Q: The target is a cytidine deaminase from Alphaproteobacteria, possibly just one domain of it: MNDFLAELFDRAKQARGRAHAPYSRFPVGAALRAASGAVYAGANVENAAYPLGICAETSAIAAMVAGGDREILEILVLGPKRIAPCGACRQRMSEFAKGLVVVYLADESGNCSRHALSELLPHAFGPEALNGNADVEKC

The binder is a nanobody that starts as: EVQLVESGGGLVQPGRSLTLSCAASGFTVEDNRMGWYRQAPGKQRELVAAIRYDLTYYADSVKGRFTISRDNAKNSIYLQMNSLRPEDTALYYCAAYVLSGRGEKYWGQGTQVTVSS

Predicted starting complex, target first:
């Protein structure tokens, strides 16, 4: 594990330790590195009204935006086992992707897989689609 | 000292191929994000391709035509550019995001690619 990956893992682990997951008992932490080099972390926040829960990735993104950063370079998600982000979380990450974004999926034992965000969400809805100027490959 | 030195640019006809090279010093390319950017006159610099680990990214405008690769032994990255078009004309830059605790971005001086009949 290189020094940068170890930093993300440690920050995700710290955040996971503060997760609010009383209903699922499945605490998740996330840590991302922005283009500035800054690291932001977050934990999942469950709600008794289950649809109002917030995933760890969203918490980390909110911290990033509040910290003044707008571009994700890499993000690590740490749970009891390695699980892929849900589709909503993948879309939220893609809003702040400007190239290769590495997604690390880690478990408590430190086992980790690496994925490109573009591999996980190959046709993400992007800001270009809202402007009407999105490039479209002709079929 | 971190240095990136591009080479391999030139004048080529549409439909032909070129290979760009970027030799890195002052860090190892193996675990760092490396990329190729380009800037045409009067336009903003744009990411063309990036590599880290075994993961790659390509801009839609070059996907299927360009291939980024890395040679750890030579501490270098490459951009194989096939089926070149006049709109690929630009100054091509090698860039590195070096993982040093703060994340610093470094640029080469660029190599010119001109696609013209």
């Amino acid at each position: 594990m290189n020094d940068f990956l170890a930093e993300l893992f440690d920050r995700a682990k710290q955040a996971r330790g503060r997760a609010h997951a009383p209903y699922s008992r499945f605490p998740v932490g996330a840590a991302l590195r922005a283009a500035s080099g800054a690291v932001y972390a977050g934990a999942n926040v469950e709600n008794a009204a289950y649809p109002l829960g917030i995933c760890a990735e969203t918490s980390a993104i909110a911290a990033m935006v509040a910290g003044g950063d707008r571009e994700i370079l890499e993000i690590l998600v740490l749970g009891p086992k390695r699980i892929a982000p849900c589709g909503a979380c993948r879309q939220r990450m893609s809003e702040f992707a400007k190239g290769l974004v590495v997604v690390y999926l880690a478990d408590e034992s430190g086992n980790c897989s690496r994925h490109a965000l573009s591999e996980l969400l190959p046709h993400a809805f992007g800001p270009e689609a809202l402007n009407g100027n999105a490039d479209v490959e002709k079929c | 000292e971190v240095q990136l030195v591009e080479s391999g640019g030139g004048l080529v006809q549409p439909g032909r191929s070129l290979t760009l090279s970027c030799a890195a010093s002052g860090f190892t390319v193996e675990d760092n994000r490396m990329g190729w950017y380009r800037q045409a006159p009067g336009k903003q610099r744009e990411l063309v391709a990036a590599i880290r680990y075994d993961l790659t990214y390509y801009a839609d405008s070059v996907k299927g035509r360009f291939t980024i690769s890395r040679d750890n032994a030579k501490n270098s990255i490459y951009l194989q550019m096939n089926s070149l078009r006049p709109e690929d004309t630009a100054l091509y830059y090698c860039a590195a995001y070096v993982l040093s605790g703060r994340g610093e971005k470094y640029w080469g001086q660029g190599t010119q690619v001109t696609v013209s009949s």

Where does it sit on the target?

A: It covers a surface made of strands, including target L73, E74, V102, Y104 and R114 to A116, and nearby loops carrying A35, G99 and L100. In the binder's CDR2, R52 forms a salt bridge with target E74, Y53 and L55 lie against the strands, and A50 and Y57 meet target L100. CDR3 reaches target L73 and the helix residue F4. All structures and binding outcomes here are in silico predictions, not measurements.

Q: What does L99F in CDR3 do?

A: It outperforms the start in silico and becomes the working design, against which the next mutant is judged. Leucine touches only target F4, whereas phenylalanine also reaches target R33 and L73. The larger ring probably covers this patch more fully.

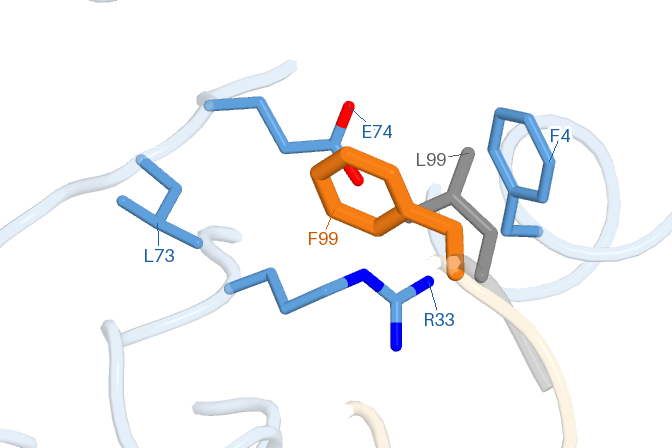
L99F beside target F4, R33, L73 and E74, with the old side chain gray, the new one orange and target residues blue. Here and below, any dashes link polar atoms that lie close in one sampled model; the text goes by what most predictions agree on, which may be fewer bonds.

Q: And Y97I, in the same loop?

A: It is predicted to be tolerated, with no real gain, so it is not kept. Isoleucine preserves the packing against target L73 but gives up tyrosine's hydrogen bond to the backbone of target A35. Elsewhere, binder R52 gains a hydrogen bond to target Y104, and binder F99 meets target E74. The lost bond may matter little, or these contacts may offset it.

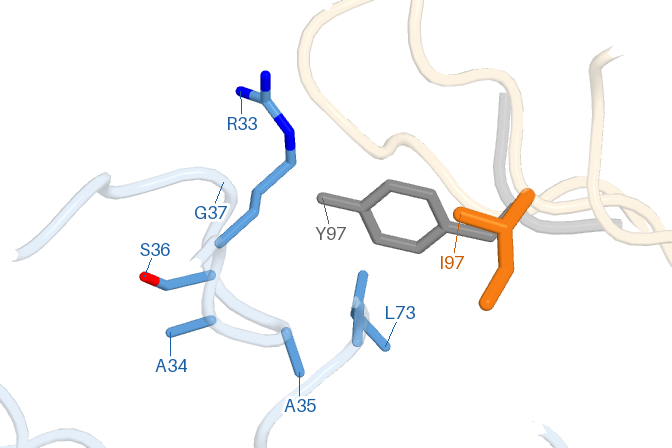
Y97I with target R33 through G37 and L73.

Q: What about R33Q in the binder's CDR1?

A: That is a predicted gain, and it is carried forward. Both side chains hydrogen-bond to the backbone of target L100, but arginine leans on target L73, while glutamine rests against L100 itself. A shorter, neutral side chain may fit more easily while still offering a polar group.

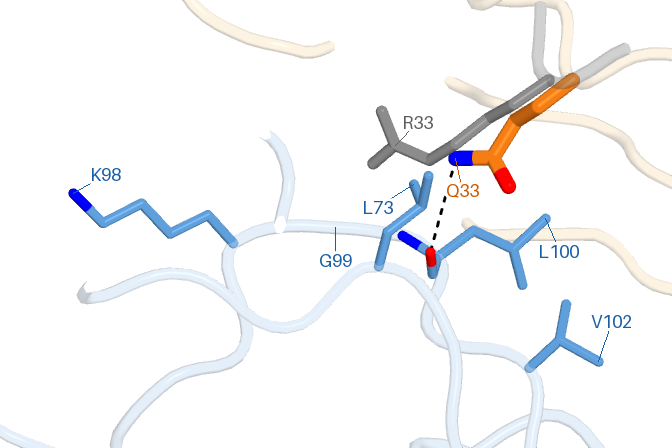
Binder R33Q with target L73, K98, G99, L100 and V102.

Q: How do Y97I and G103I fare together?

A: The pair is predicted to strengthen binding, and both join the working design. Binder position 97 stays against target L73. At 103, glycine only grazes target F4, whereas isoleucine lies against target R33, G37 and L73. Since Y97I alone is neutral in an earlier background, the added nonpolar surface at 103 is the likelier source of the gain.

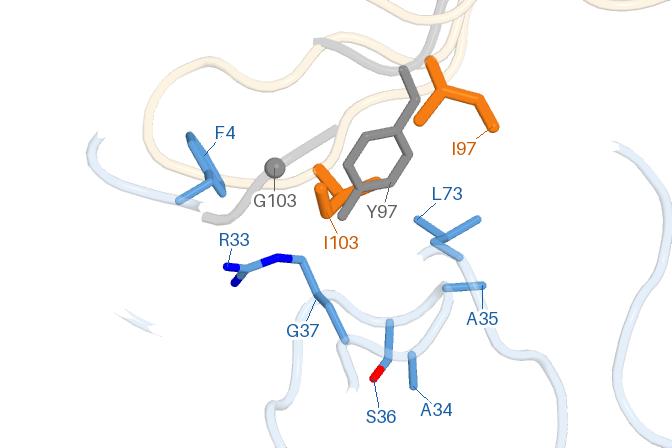
G103I and Y97I with target F4, R33 through G37 and L73.

Q: What happens with Q33F plus S100F?

A: This mutant underperforms in silico and is dropped. Phenylalanine at binder 33 contacts target L100 as glutamine does, and binder 100 still only brushes target F4. Neither ring finds a new partner, but the contacts do not show which mutation is responsible.

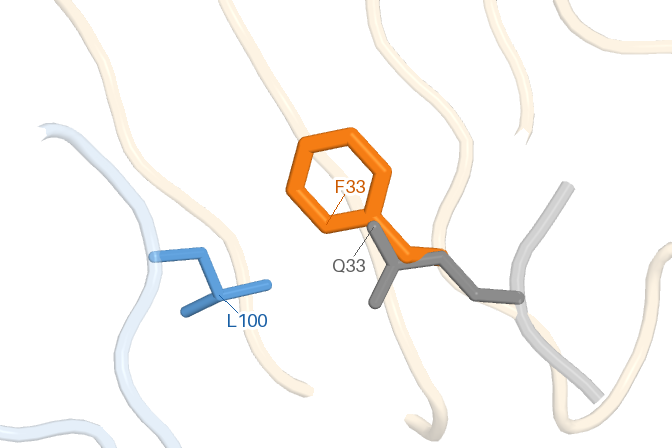
Q33F next to target L100.

Q: Turning to CDR2, what does Y53E do?

A: It is expected to hurt, so tyrosine stays. The ring lies across target V102, Y104 and R114, and its hydrogen bond goes to Y104. Glutamate keeps only R114, adding a salt bridge there, while binder R52 picks up V102. The charge pair apparently cannot replace the broad aromatic contact and its hydrogen bond.

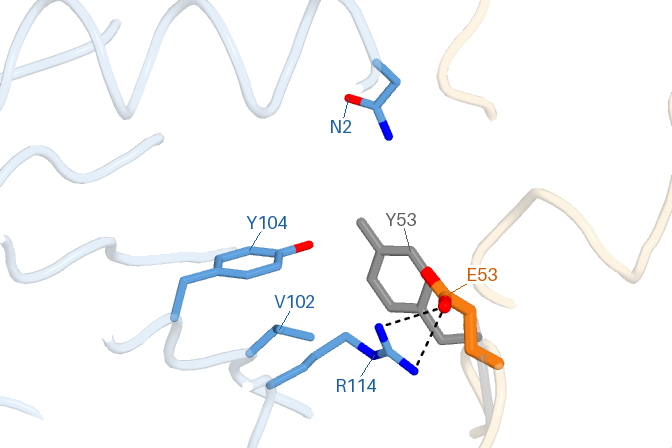
Y53E with target N2, V102, Y104 and R114.

Q: And Y53H combined with L55F?

A: The predicted loss is large, and neither is kept. Histidine touches and hydrogen-bonds to target R114 but loses V102 and Y104. Phenylalanine retains leucine's contacts with target V102, R114, H115 and A116 and adds L100 and E119. Losing the tyrosine plausibly contributes, and the bulkier residue at 55 may too, despite its wider reach.

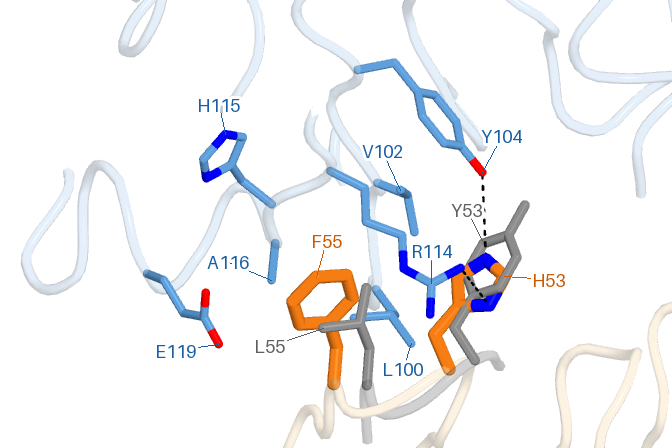
L55F and Y53H with target L100, V102, Y104, R114 through A116 and E119.

Q: What is the outcome of R52V?

A: It is predicted to be severely damaging, so arginine remains. The salt bridge to target E74 disappears, and valine touches target L100 instead, as binder L55 now does. Binder Q33 loses L100, and binder Y53 loses both target V102 and its hydrogen bond to Y104. Arginine thus seems to supply a charge pair and help position its neighbors.

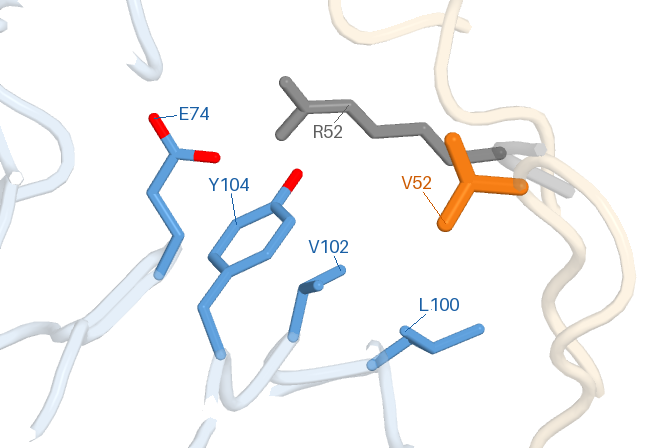
R52V with target E74, L100, V102 and Y104.

Q: What about R102M in CDR3?

A: Predicted binding is essentially unchanged, as is the working design. Either side chain only skims target F4, which suggests that this position contributes little.

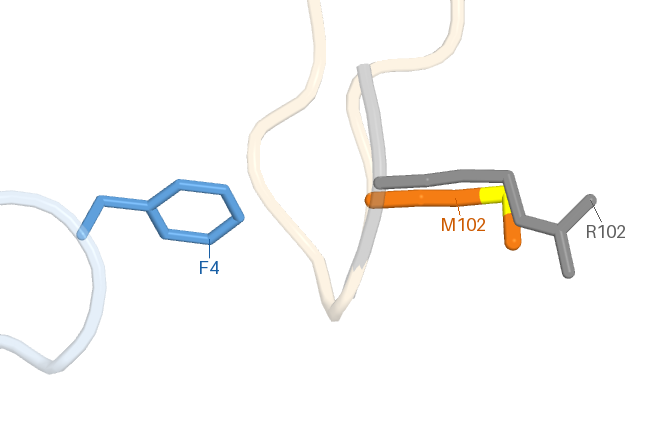
R102M near target F4.

Q: How does L55Y with S100R compare?

A: Together they are predicted to weaken binding and are set aside. Tyrosine hydrogen-bonds to the backbone of target R114 and H115 and reaches L100 and E119, but leaves V102, which binder R52 now touches. Binder Y53 stops packing against target Y104, and the binder's framework residue L47 loses target G99. Binder 100 remains at the fringe, near target F4. The larger ring may displace its neighbors, though its effect is not isolated.

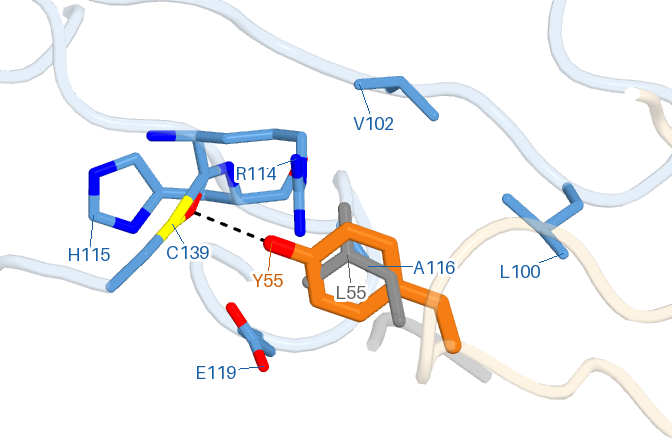
L55Y with target L100, V102, R114 through A116, E119 and C139.

Q: And Q33M with D54W?

A: This mutant underperforms by a wide margin in silico and is not adopted. Methionine keeps the contact with target L100. Tryptophan removes a negative charge close to target D135 and lies against target R114, A134 and D135, which looks attractive. However, binder Y53 loses target V102 and its hydrogen bond to Y104, as in the R52V mutant. That disturbance may explain the loss, but either mutation could cause it.

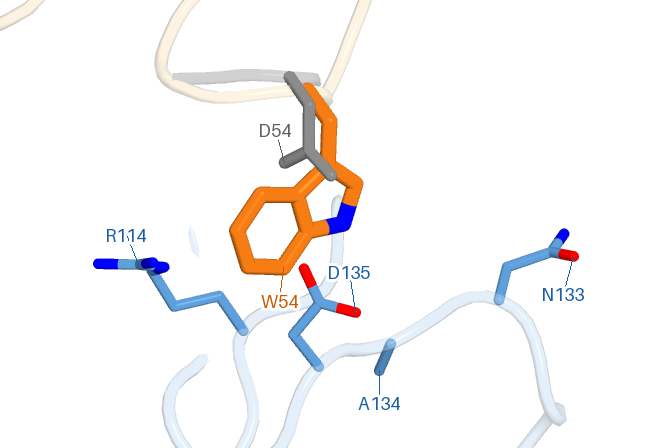
D54W with target R114, N133, A134 and D135.

Q: What does T56V do?

A: It is neutral in silico, so threonine stays. Both residues are barely within reach of target L100, A116 and S118, so swapping a hydroxyl for a methyl probably has little to act on.

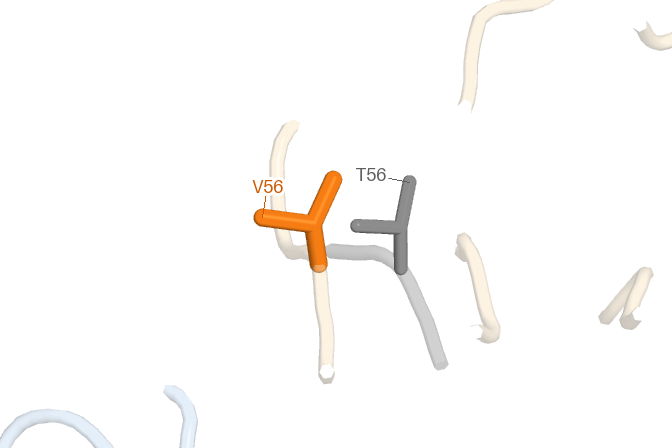
T56V, with no target residue close enough to be drawn.

Q: How about Q33W on its own?

A: It is a predicted loss, and glutamine is retained. Tryptophan still meets target L100, but binder L47 loses target G99. The bulky ring may nudge the binder away from this target loop.

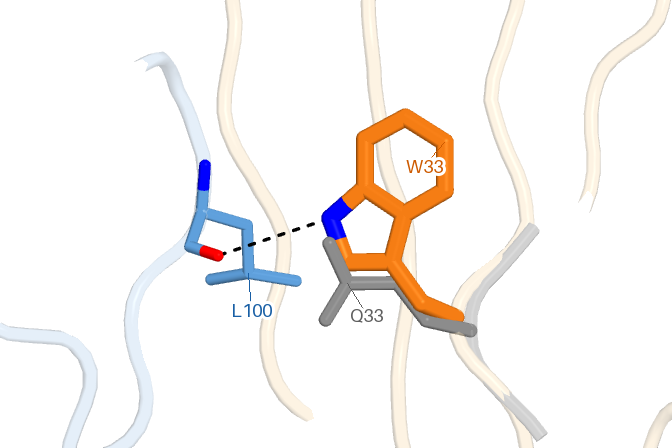
Q33W next to target L100.

Q: And I97M?

A: It is predicted to be tolerated without benefit, so isoleucine stays. Methionine keeps the contact with target L73, while binder I103 loses target G37. Tyrosine, isoleucine and methionine all reach L73 from here, suggesting that exact shape matters little.

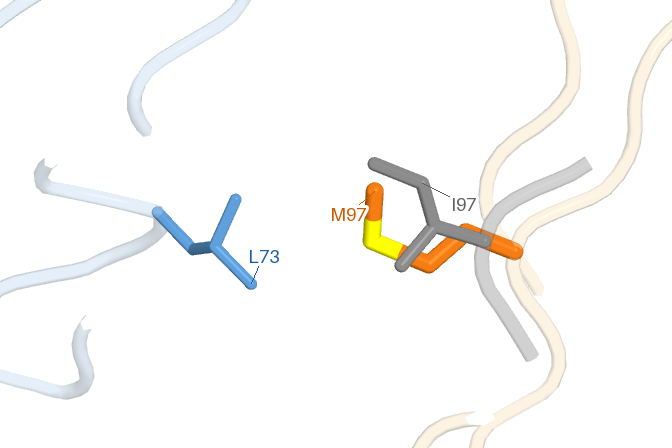
I97M next to target L73.

Q: What happens with A50R?

A: It is expected to hurt badly and is rejected. Arginine contacts target L100 as alanine does, but binder L47 again loses target G99. A long, charged side chain probably fits poorly where a methyl group meets a leucine.

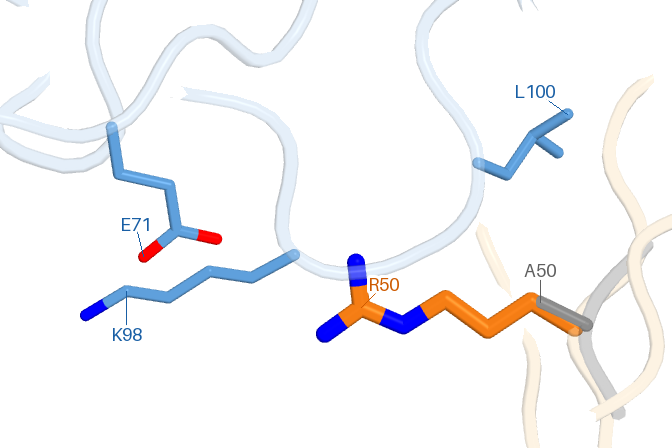
A50R with target E71, K98 and L100.

Q: What about D54E?

A: It performs about the same in silico, and aspartate stays. The longer glutamate reaches target R114 and forms a salt bridge, yet remains near the negative charge of target D135. The repulsion presumably persists, and the new charge pair may barely repay the cost of shedding water.

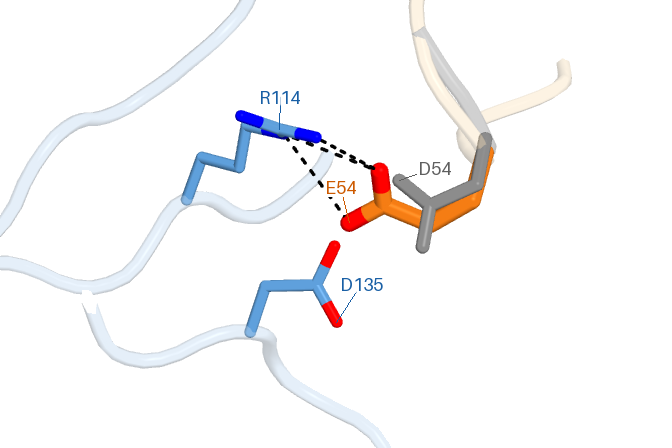
D54E with target R114 and D135.

Q: Which design comes out best overall?

A: The working design carrying R33Q, Y97I, L99F and G103I. It far outperforms the start in silico, and its interface is modelled with confidence.

Its sequence is: EVQLVESGGGLVQPGRSLTLSCAASGFTVEDNQMGWYRQAPGKQRELVAAIRYDLTYYADSVKGRFTISRDNAKNSIYLQMNSLRPEDTALYYCAAIVFSGRIEKYWGQGTQVTVSS

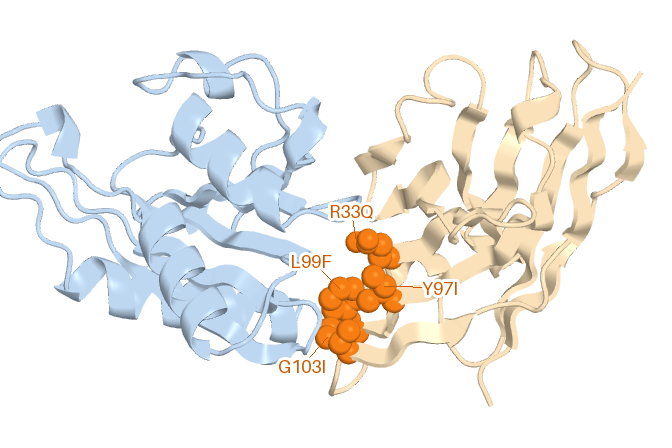
The whole final complex, with the target pale blue, the binder pale orange and the side chains that differ from the start as orange spheres.

Q: So what does this target want from a binder?

A: In CDR2, the predictions favor arginine at 52 to pair with target E74, and tyrosine at 53 to span target V102, Y104 and R114. Leucine at 55 lies along the same strands, and aromatic replacements, seen only in double mutants, bring no predicted gain. Around target G99 and L100, the favored binder has a small alanine at 50 and glutamine at 33, alongside L47 and Y57.

In CDR3, the predictions favor hydrophobic side chains: phenylalanine at 99 against target F4, isoleucine at 103 against target R33, G37 and L73, and any of several shapes at 97 against L73. Binder positions 56, 100 and 102 hardly engage the target.

They argue against removing R52 or Y53, placing arginine at 50, or putting tryptophan at 33. An extra contact or salt bridge is no guarantee of a predicted gain, especially when existing contacts are lost along the way.